Side-chain substitutions in an antibody Fv modelled against CCR4-NOT subunit 9

The binder covers a mostly helical surface of CCR4-NOT transcription complex subunit 9 from Agaricomycetes, where hydrophobic side chains lie beside basic ones. All structures and binding changes described here are computational predictions, not observations.

Target sequence: METGSELSKTVAIFIVQKILLDETGLTYICHTYERFYAVGTVLSNMVNQLVETQAVRLLKHVVRCYLRLSDNLRYHQSYTL

Starting Fv: VH: QVQLVESGGGVVQPGRSLRLSCAASGFSFSLYIAHWVRQAPGKGLEWVAVIFPIVNFIYYTDSVKGRFTISRDNSKNTLYLQMNTLRAEDTAVYYCARETFSDKNPDVFIMDVWGKGTTVTVSS VL: DIQMTQSPSSLSASVGDRVTITCRASQSVSSYLNWYQQKPGKAPKLLIYAASNLESGVPSRFSGSGSGTDFTLTISSLQPEDFATYYCQQDISLPFTFGGGTKVEIK

Co-folded model of the target and the binder:
């Protein structure tokens, strides 16, 4: 049975994922360290609970978010020598 | 050219151990969901285990829980299946498979890249 | 665990025949059902995902339908390269169980 906290996490993960899959959204989030860090923190806070509840589809979406962030982070790091 | 190559199969007695390897080329295994699937002689496919990248999530089919361990060595770009306390019913061809994250339908768990398999025979 | 039952377990057909294979789940899997093709000595190959979506590079003579517990794979006009074993697999929940397979043989 899904709790209200579970539903809020589901909606938040999907919103973050939709923003990160859009090129403009990813660029905006990764433009400043503060935005990048905030998104990473939101994802990190959800992971332990999702692992414990075996929410495999939500975990797959979180993995996609991390992969999208790491692609853009590599790009930004190569520019900021 | 994306490729998976399994190795480490062989003939062993019941109660013994084997470690299977799945070497990846053309992509970084550390970024993908990976599976093991087996097929006993003359039988169908049986899903065995999954490992997620980045997050700490692993799951096994009931018949191998406590005996098999899936793992990944990112520095060698290799997936492993440690098989302990082997039984005759573990005799099979073992396939590793990668799941590609598809933009078309991100909710599915599909295995779109497979290795050729490695054969494990457990007999006395 | 969700049990997947395929029927028939084998069939014989001629080139050009329409072939239908069924897969039944022990409980609803919504549309989370995939079809794989396997030729002797080869690894499985994905044909259809999410019940009805054709994988890239798969001929249009293959189609999938169904939802809930009952699913079908149809080959509209069987070709020589289609003689293989076909497996359904549910991916709604772990463990991601396969059906027992349907072997399609030349008549």
């Amino acid at each position: 049975m899904e709790t209200g906290s579970e539903l809020s996490k589901t909606v938040a993960i999907f919103i973050v994922q939709k923003i990160l899959l859009d090129e403009t959204g990813l660029t905006y989030i990764c433009h400043t360290y503060e935005r990048f860090y905030a998104v990473g923190t939101v994802l990190s806070n959800m992971v332990n609970q999702l692992v414990e509840t075996q929410a495999v589809r939500l975990l797959k979406h979180v993995v996609r978010c991390y992969l999208r962030l790491s692609d853009n982070l590599r790009y930004h790091q190569s520019y900021t020598l | 050219q994306v490729q998976l190559v399994e190795s480490g199969g062989g003939v062993v007695q019941p109660g013994r151990s084997l470690r299977l390897s799945c070497a990846a080329s053309g992509f970084s295994f550390s970024l993908y969901i990976a599976h093991w699937v087996r097929q006993a002689p003359g039988k169908g496919l049986e899903w065995v285990a999954v490992i997620f990248p980045i997050v700490n999530f692993i799951y096994y089919t009931d018949s191998v829980k406590g005996r098999f361990t899936i793992s990944r060595d990112n520095s060698k770009n290799t997936l492993y299946l440690q098989m302990n306390t082997l039984r005759a019913e573990d005799t099979a061809v073992y396939y590793c498979a990668r799941e590609t994250f598809s933009d078309k339908n991100p909710d599915v768990f599909i295995m779109d890249v497979w290795g050729k398999g490695t054969t494990v025979t457990v007999s006395s | 665990d969700i049990q997947m039952t395929q029927s028939p377990s084998s069939l014989s057909a001629s080139v050009g025949d329409r072939v239908t294979i069924t897969c039944r789940a022990s409980q609803s899997v919504s549309s989370y059902l995939n079809w794989y093709q396997q030729k002797p000595g080869k690894a499985p190959k994905l044909l259809i995902y999410a019940a009805s979506n054709l994988e890239s590079g798969v001929p249009s003579r293959f189609s999938g339908s169904g939802s809930g517990t009952d699913f079908t794979l149809t080959i509209s006009s069987l070709q020589p390269e289609d003689f293989a074993t076909y497996y359904c697999q549910q991916d709604i929940s772990l463990p991601f169980t396969f059906g027992g397979g349907t072997k399609v043989e030349i008549k």

Binder residues are marked HC (heavy chain) or LC (light chain), and unmarked residues belong to the target. Numbering is sequential along each chain and follows no antibody scheme. Each round starts from the best design so far, and substitutions carry forward only where stated.

Round 1 introduces HC I54W/F101W/D103E. HC Ile54 touches Tyr66 and Leu67, HC Phe101 lies against Lys60, Val63, Arg64 and Leu67, and HC Asp103 pairs with Arg64. The variant's predicted affinity increases, and all three substitutions are kept. HC Trp54 adds contact with Val63 and Tyr79, hydrogen-bonding to the latter's backbone. This may outweigh the narrower contacts of HC Trp101 and the lost salt bridge.

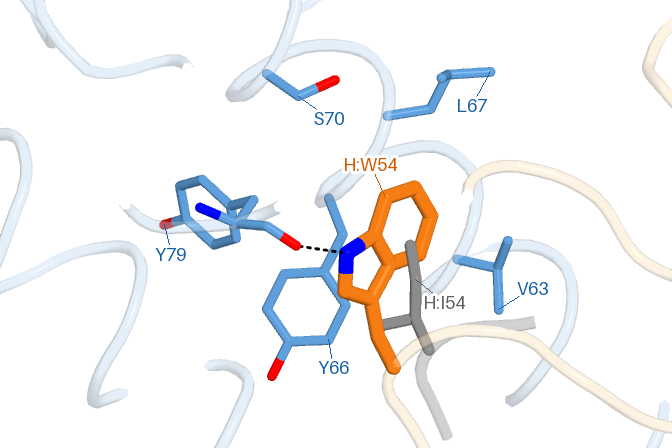
HC I54W, with the old side chain gray, the new one orange and target residues, including Tyr66 and Tyr79, blue. The close-ups each come from a single predicted structure, whose polar contacts are dashed; the text counts only contacts that most of the models share.

Round 2 tries HC W54I/F57Y. HC Trp54 spans Val63, Tyr66, Leu67 and Tyr79, while HC Phe57 meets Val51, Gln54 and Leu59. Put simply, the pair is predicted to make the binder hold less tightly. The tyrosine preserves its predecessor's contacts but the isoleucine retains only Tyr66, suggesting a cost in packing.

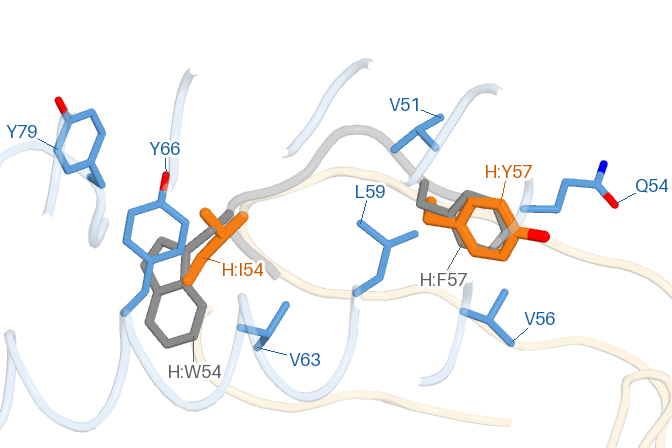
HC W54I/F57Y near Val51, Leu59, Tyr66 and Tyr79.

Round 3 makes HC F52R/Y59W. HC Phe52 sits among Val56, Leu59, Lys60 and Val63, and HC Tyr59 touches Gln54. Binding is expected to be far looser. The variant cannot be placed reliably, so contacts offer no explanation, although arginine plausibly suits a hydrophobic site beside a lysine poorly.

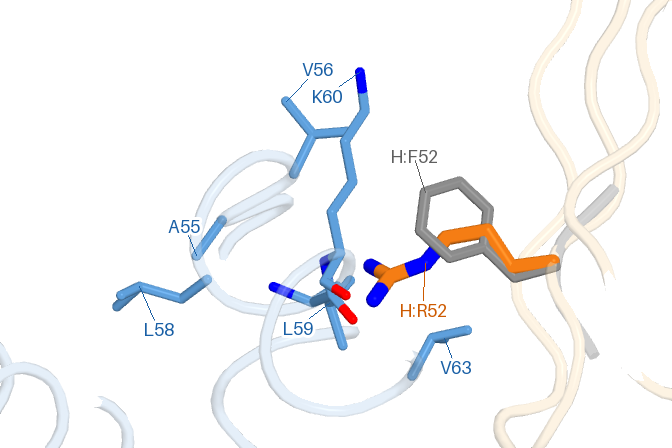
HC F52R, laid onto the earlier design's pose, with Val56, Leu59, Lys60 and Val63.

Round 4 combines HC P106A with LC D91N. The proline's backbone bonds to Arg64, and the aspartate grazes Lys60. The model estimates essentially unchanged binding, and neither is kept. The bond to Arg64 disappears while the asparagine's backbone gains one to Arg57, possibly an even trade.

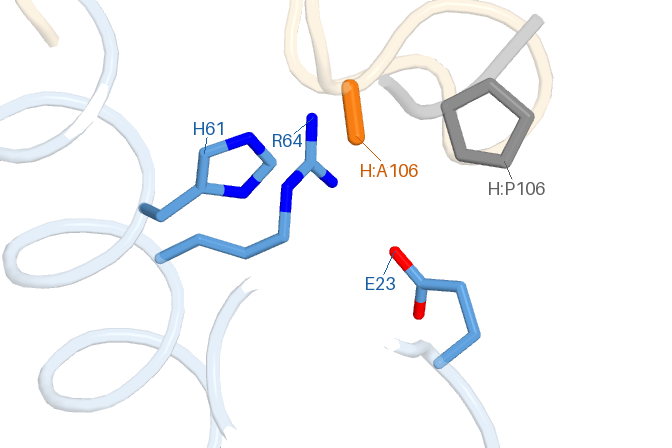
HC P106A near His61 and Arg64.

Round 5 tests HC W54L/F57H/W101Q, replacing rings that reach Tyr79, Gln54 and Arg64, respectively, among other partners. This variant shows a large decrease in predicted affinity. The binder shifts and those contacts vanish, probably reflecting the reduced hydrophobic surface.

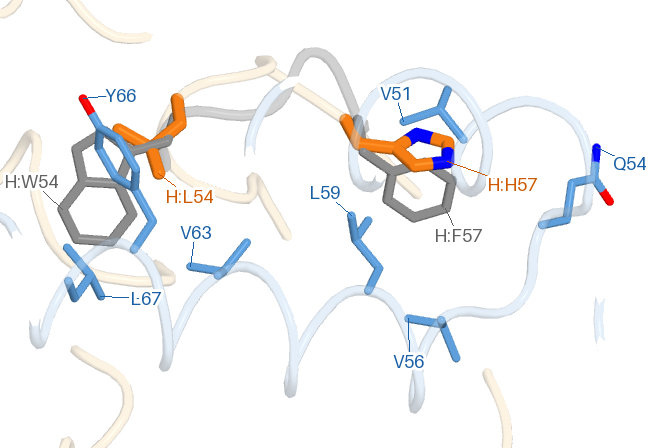
HC W54L/F57H with Val51, Leu59 and Tyr66.

Round 6 brings HC S28T/W54G/W101F. HC Ser28 has no stable contact, HC Trp54 covers the Tyr66 patch, and HC Trp101 rests on Arg64 and Leu67. In short, the modelled binder holds far less tightly. The threonine stays free, the glycine only brushes Tyr66, and the phenylalanine keeps just Arg64. Lost packing and a more flexible loop may both contribute.

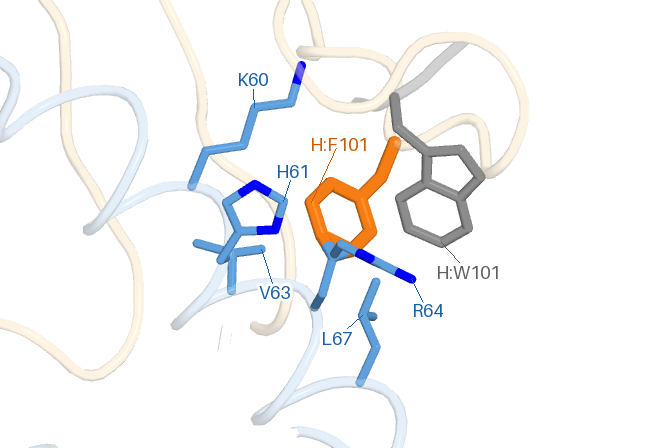
HC W101F near Arg64 and Leu67, with the old binder laid onto the new pose.

Round 7 applies HC F57Y/D107Q/F109I. HC Phe57 contacts Val51, Gln54 and Leu59, HC Asp107 skims Gln17 and His61, and HC Phe109 covers Lys60 and His61. The computed outcome is much looser binding. The Fv moves, the tyrosine misses Gln54, the isoleucine misses His61, and HC Trp54 leaves Tyr79, suggesting a poorer fit across both loops.

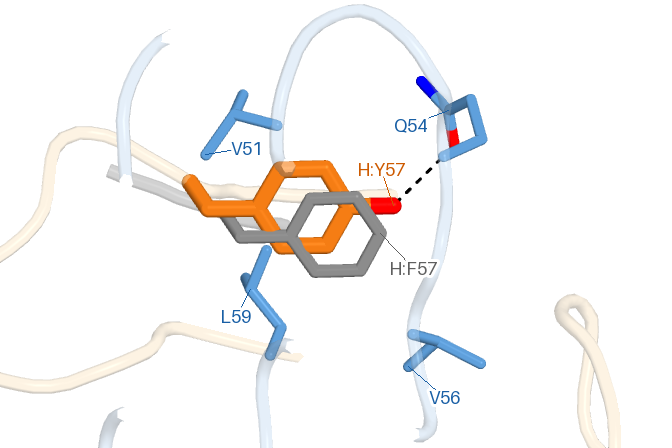
HC F57Y beside Val51, Gln54 and Leu59.

Round 8 pairs HC F52T with LC D91N. The phenylalanine occupies the patch between Val56 and Val63, and the aspartate lies at the edge of Lys60. The model estimates greatly diminished binding and finds no dependable arrangement. Because LC D91N was tolerated in round 4, loss of the ring is the likelier cause.

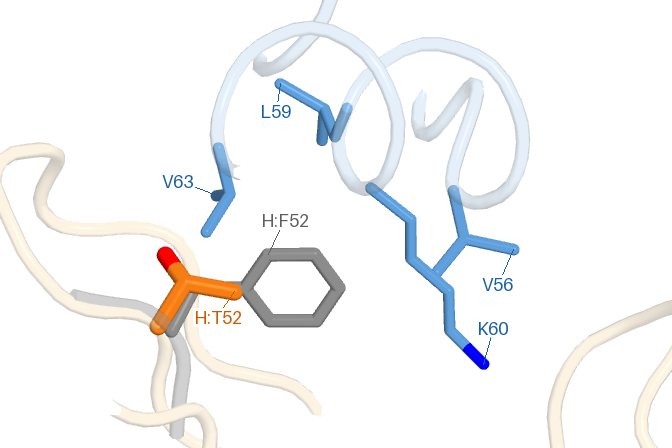
HC F52T among Val56, Leu59, Lys60 and Val63.

Round 9 introduces HC L31R/V55I/F57R. The leucine touches Leu67, the valine meets Val47, Leu59 and Tyr66, and the phenylalanine meets Val51, Gln54 and Leu59. Predicted affinity rises, and this variant becomes the best design so far. In a shifted pose, HC Arg31 adds a hydrogen bond to Ser70 and a salt bridge to Asp71, HC Ile55 adds Val63, and HC Arg57 bonds to the backbones of Val47 and Leu50. The arginines may anchor opposite ends of the hydrophobic patch, though no substitution is tested alone.

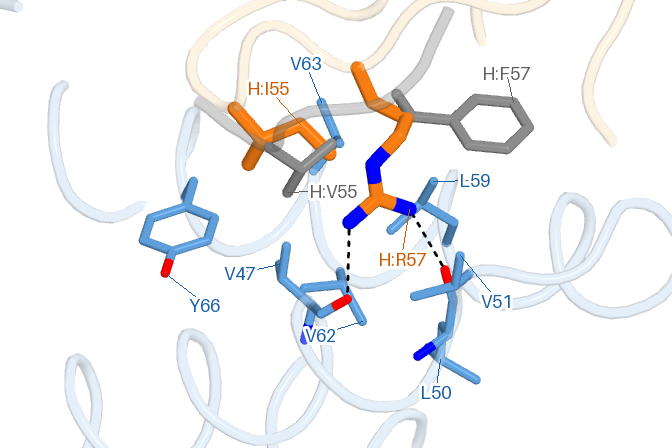
HC V55I/F57R with Val47, Leu50, Leu59 and Val63.

Round 10 tries HC F109Y with LC L94Q. The phenylalanine lies over Lys60, His61 and Arg64, while the leucine touches Thr53 and Val56 and bonds to Thr53 through its backbone. Simply put, the binder is predicted to grip less tightly. The tyrosine bonds to the Lys60 backbone but loses Arg64, and the glutamine switches to Gln54. The new bonds apparently do not repay the lost contacts.

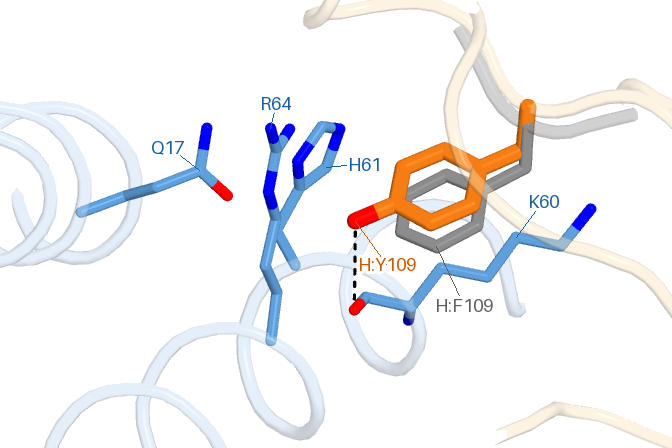
HC F109Y near Lys60, His61 and Arg64.

Round 11 makes HC R31L/Y59D. HC Arg31 engages Leu67, Ser70 and Asp71, while HC Tyr59 bonds to the Val51 backbone and touches Thr53 and Val56. Far looser binding is expected. The leucine keeps only Leu67 and the aspartate finds no lasting partner, which probably loosens both ends of the interface.

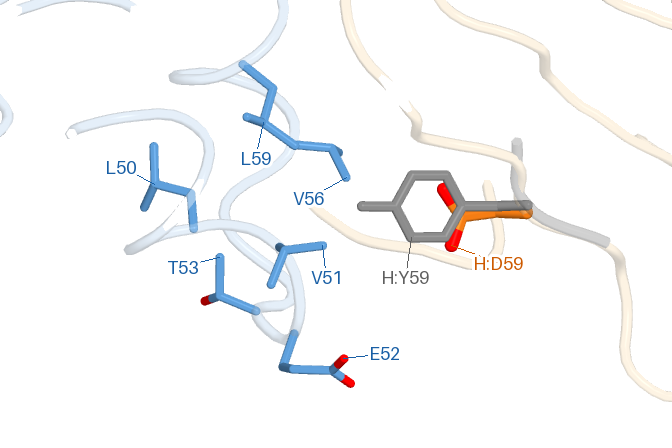
HC Y59D beside Val51, Glu52, Thr53 and Val56.

Round 12 combines HC Y59F with LC L94F/F96I. HC Tyr59 and LC Leu94 share Thr53 and Val56, and LC Phe96 grazes Lys60. The model estimates diminished binding. Neither new phenylalanine holds Thr53, and the isoleucine makes no stable contact. Lacking a hydroxyl, HC Phe59 cannot bond to Val51, and HC Arg57 loses its bonds to the target backbone, both plausible costs.

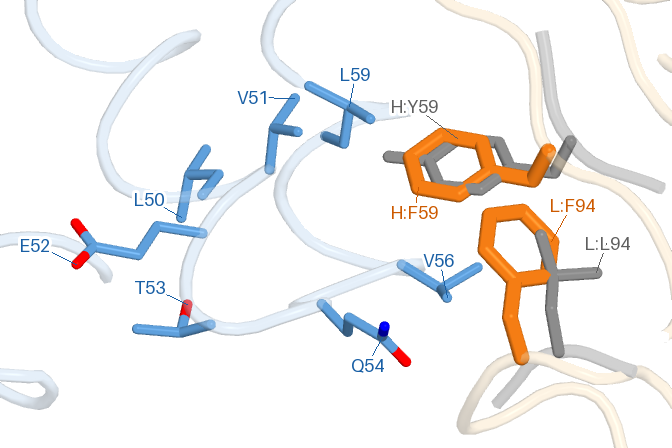
HC Y59F and LC L94F around Val51, Thr53 and Val56.

Round 13 tests HC W54I with LC F96Y. The tryptophan now contacts Tyr66, Ser70, Tyr79 and Leu81, while the phenylalanine scarcely reaches Lys60. The variant has higher predicted affinity, and both substitutions carry forward. LC Tyr96 hydrogen-bonds to Lys60, HC Ile54 rests on Tyr66 and Leu67, and HC Trp101 regains Leu67. The contrast with round 2 may reflect the new bond, the altered pose or the different accompanying substitution.

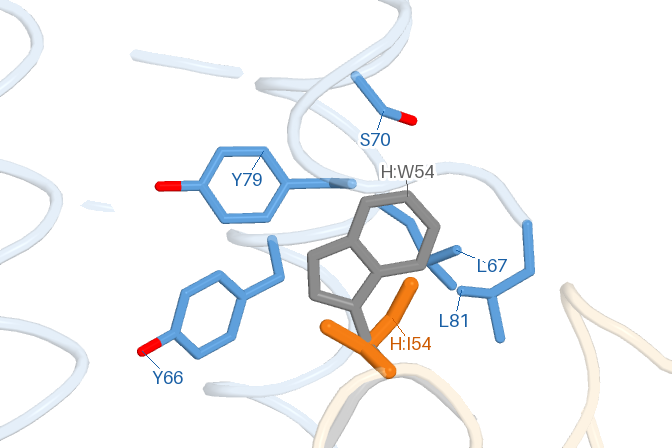
HC W54I with Tyr66, Leu67, Tyr79 and Leu81.

Round 14 applies HC Y59Q and LC Y96R to the tyrosines that bond to the Val51 backbone and Lys60, respectively. In plain terms, the modelled binder sticks less tightly. The glutamine has no steady partner, and the arginine probably repels nearby Lys60, even though LC Asp91 gains a salt bridge to that lysine.

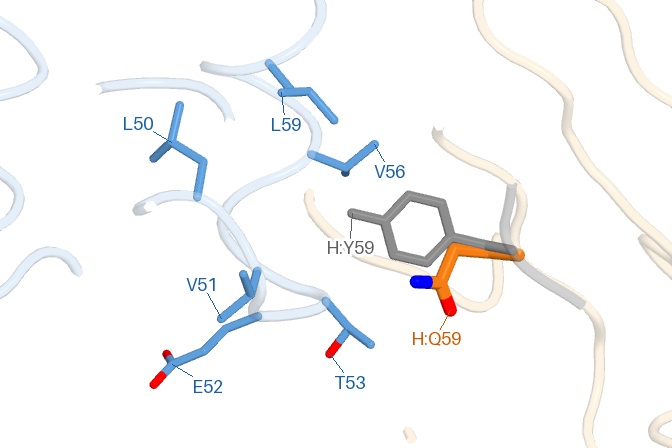
HC Y59Q near Val51, Thr53 and Val56.

Round 15 brings HC F52S/F109L with LC Y32D. HC Phe52 touches Val56, Leu59 and Lys60, HC Phe109 covers Lys60, His61 and Arg64, and LC Tyr32 lies against Arg57 and bonds to it. The prediction is much looser binding. The serine only skims Val63, the leucine retains just Lys60, and the aspartate forms no salt bridge with Arg57. The smaller side chains seem unable to replace the rings' packing.

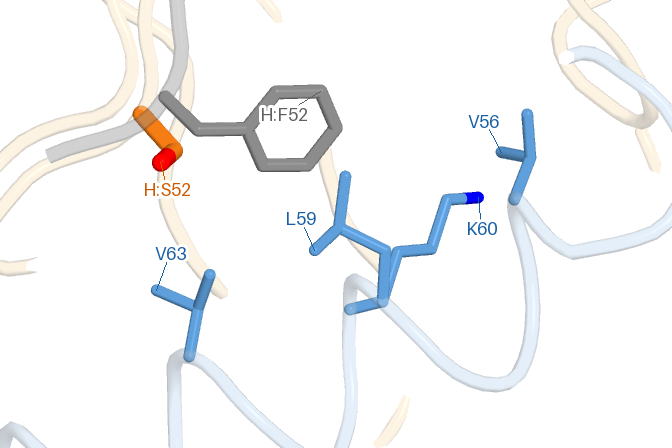
HC F52S among Val56, Leu59, Lys60 and Val63.

Round 16 introduces HC F52I/D107L with LC L94N. HC Phe52 meets Val56, Leu59 and Lys60, the HC Asp107 backbone bonds to His61, and LC Leu94 holds Thr53 and Val56. The model estimates sharply reduced binding. The isoleucine contacts only Val63, and the bonds to His61 and Thr53 disappear. Hydrophobicity alone may therefore be insufficient at HC position 52.

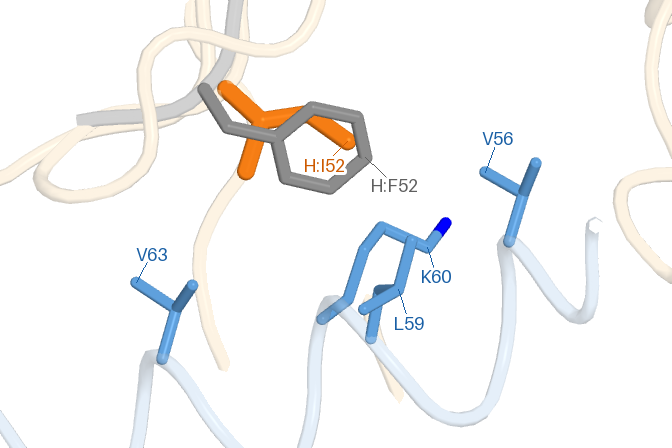
HC F52I facing Val56, Leu59, Lys60 and Val63.

Round 17 tries HC I33W/F109Y with LC Y96Q, changing residues that all contact Lys60. This variant's predicted affinity decreases. The tryptophan adds Val63 and the new tyrosine bonds to Lys60 and His61. These gains may be outweighed because that tyrosine loses Arg64, as in round 10, and the glutamine makes no bond to Lys60.

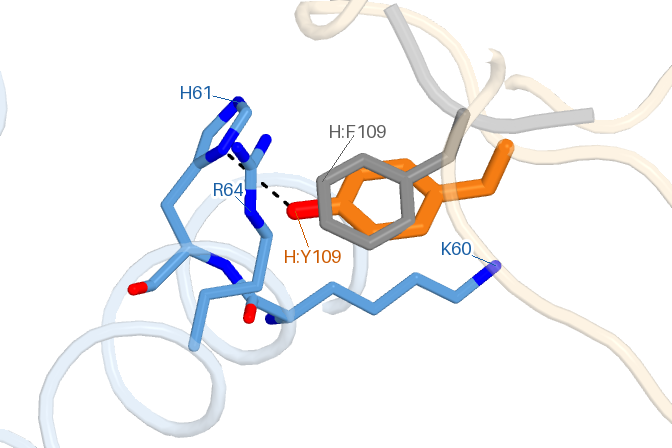
HC F109Y beside Lys60, His61 and Arg64.

Round 18 makes HC P53A/I55L with LC Y96W. The proline touches Val63, the isoleucine sits among Val47, Leu59, Val63 and Tyr66, and the tyrosine bonds to Lys60. Put simply, a far weaker hold is predicted. The leucine keeps the same partners, but the alanine hardly reaches Val63 and the tryptophan trades the hydrogen bond for packing. HC Arg57 and HC Tyr59 lose their bonds to the target backbone, perhaps because their loop is disturbed.

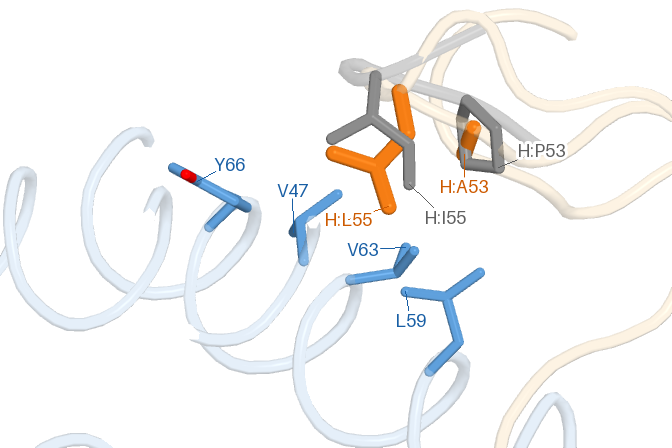
HC P53A/I55L with Val47, Leu59, Val63 and Tyr66.

The best design overall comes from round 13 and carries HC L31R/V55I/F57R/F101W/D103E and LC F96Y, with HC position 54 back at isoleucine. Its interface is modelled with confidence, and it is predicted to bind far better than the starting Fv.

Final Fv: VH: QVQLVESGGGVVQPGRSLRLSCAASGFSFSRYIAHWVRQAPGKGLEWVAVIFPIINRIYYTDSVKGRFTISRDNSKNTLYLQMNTLRAEDTAVYYCARETWSEKNPDVFIMDVWGKGTTVTVSS VL: DIQMTQSPSSLSASVGDRVTITCRASQSVSSYLNWYQQKPGKAPKLLIYAASNLESGVPSRFSGSGSGTDFTLTISSLQPEDFATYYCQQDISLPYTFGGGTKVEIK

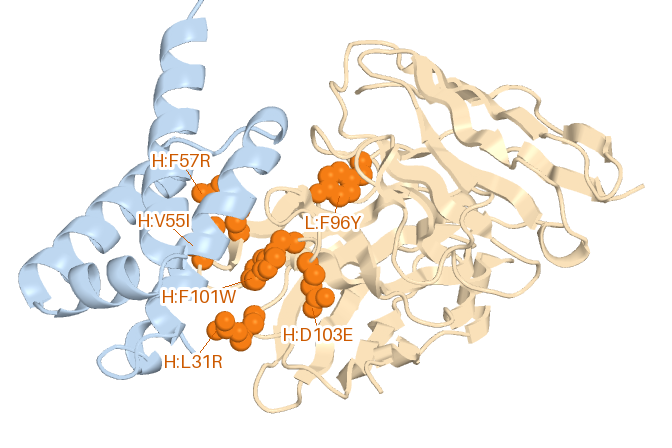
The final complex, with the target pale blue, the binder pale orange and side chains that differ from the start as orange spheres.

The predictions favor a hydrophobic centre with polar anchors at its edges, although grouped substitutions leave individual contributions uncertain. HC Phe52, HC Pro53 and HC Ile55 cover the patch around Leu59 and Val63, and HC position 54 takes isoleucine or tryptophan depending on context. At the edges, the favored residues are long hydrogen-bond donors: HC Arg31 for Ser70 and Asp71, and HC Arg57 and HC Tyr59 for the backbone from Val47 to Val51, with hydrophobic LC Leu94 holding Thr53 nearby. Lys60 is met by acidic HC Glu99 and the hydroxyl of LC Tyr96, while the rings of HC Trp101, HC Phe109 and LC Tyr32 lie against the target's basic side chains. The predictions argue against replacing HC Phe52 or HC Tyr59, shrinking HC Phe109 or giving it a hydroxyl, making LC position 94 polar, and placing positive charge beside Lys60.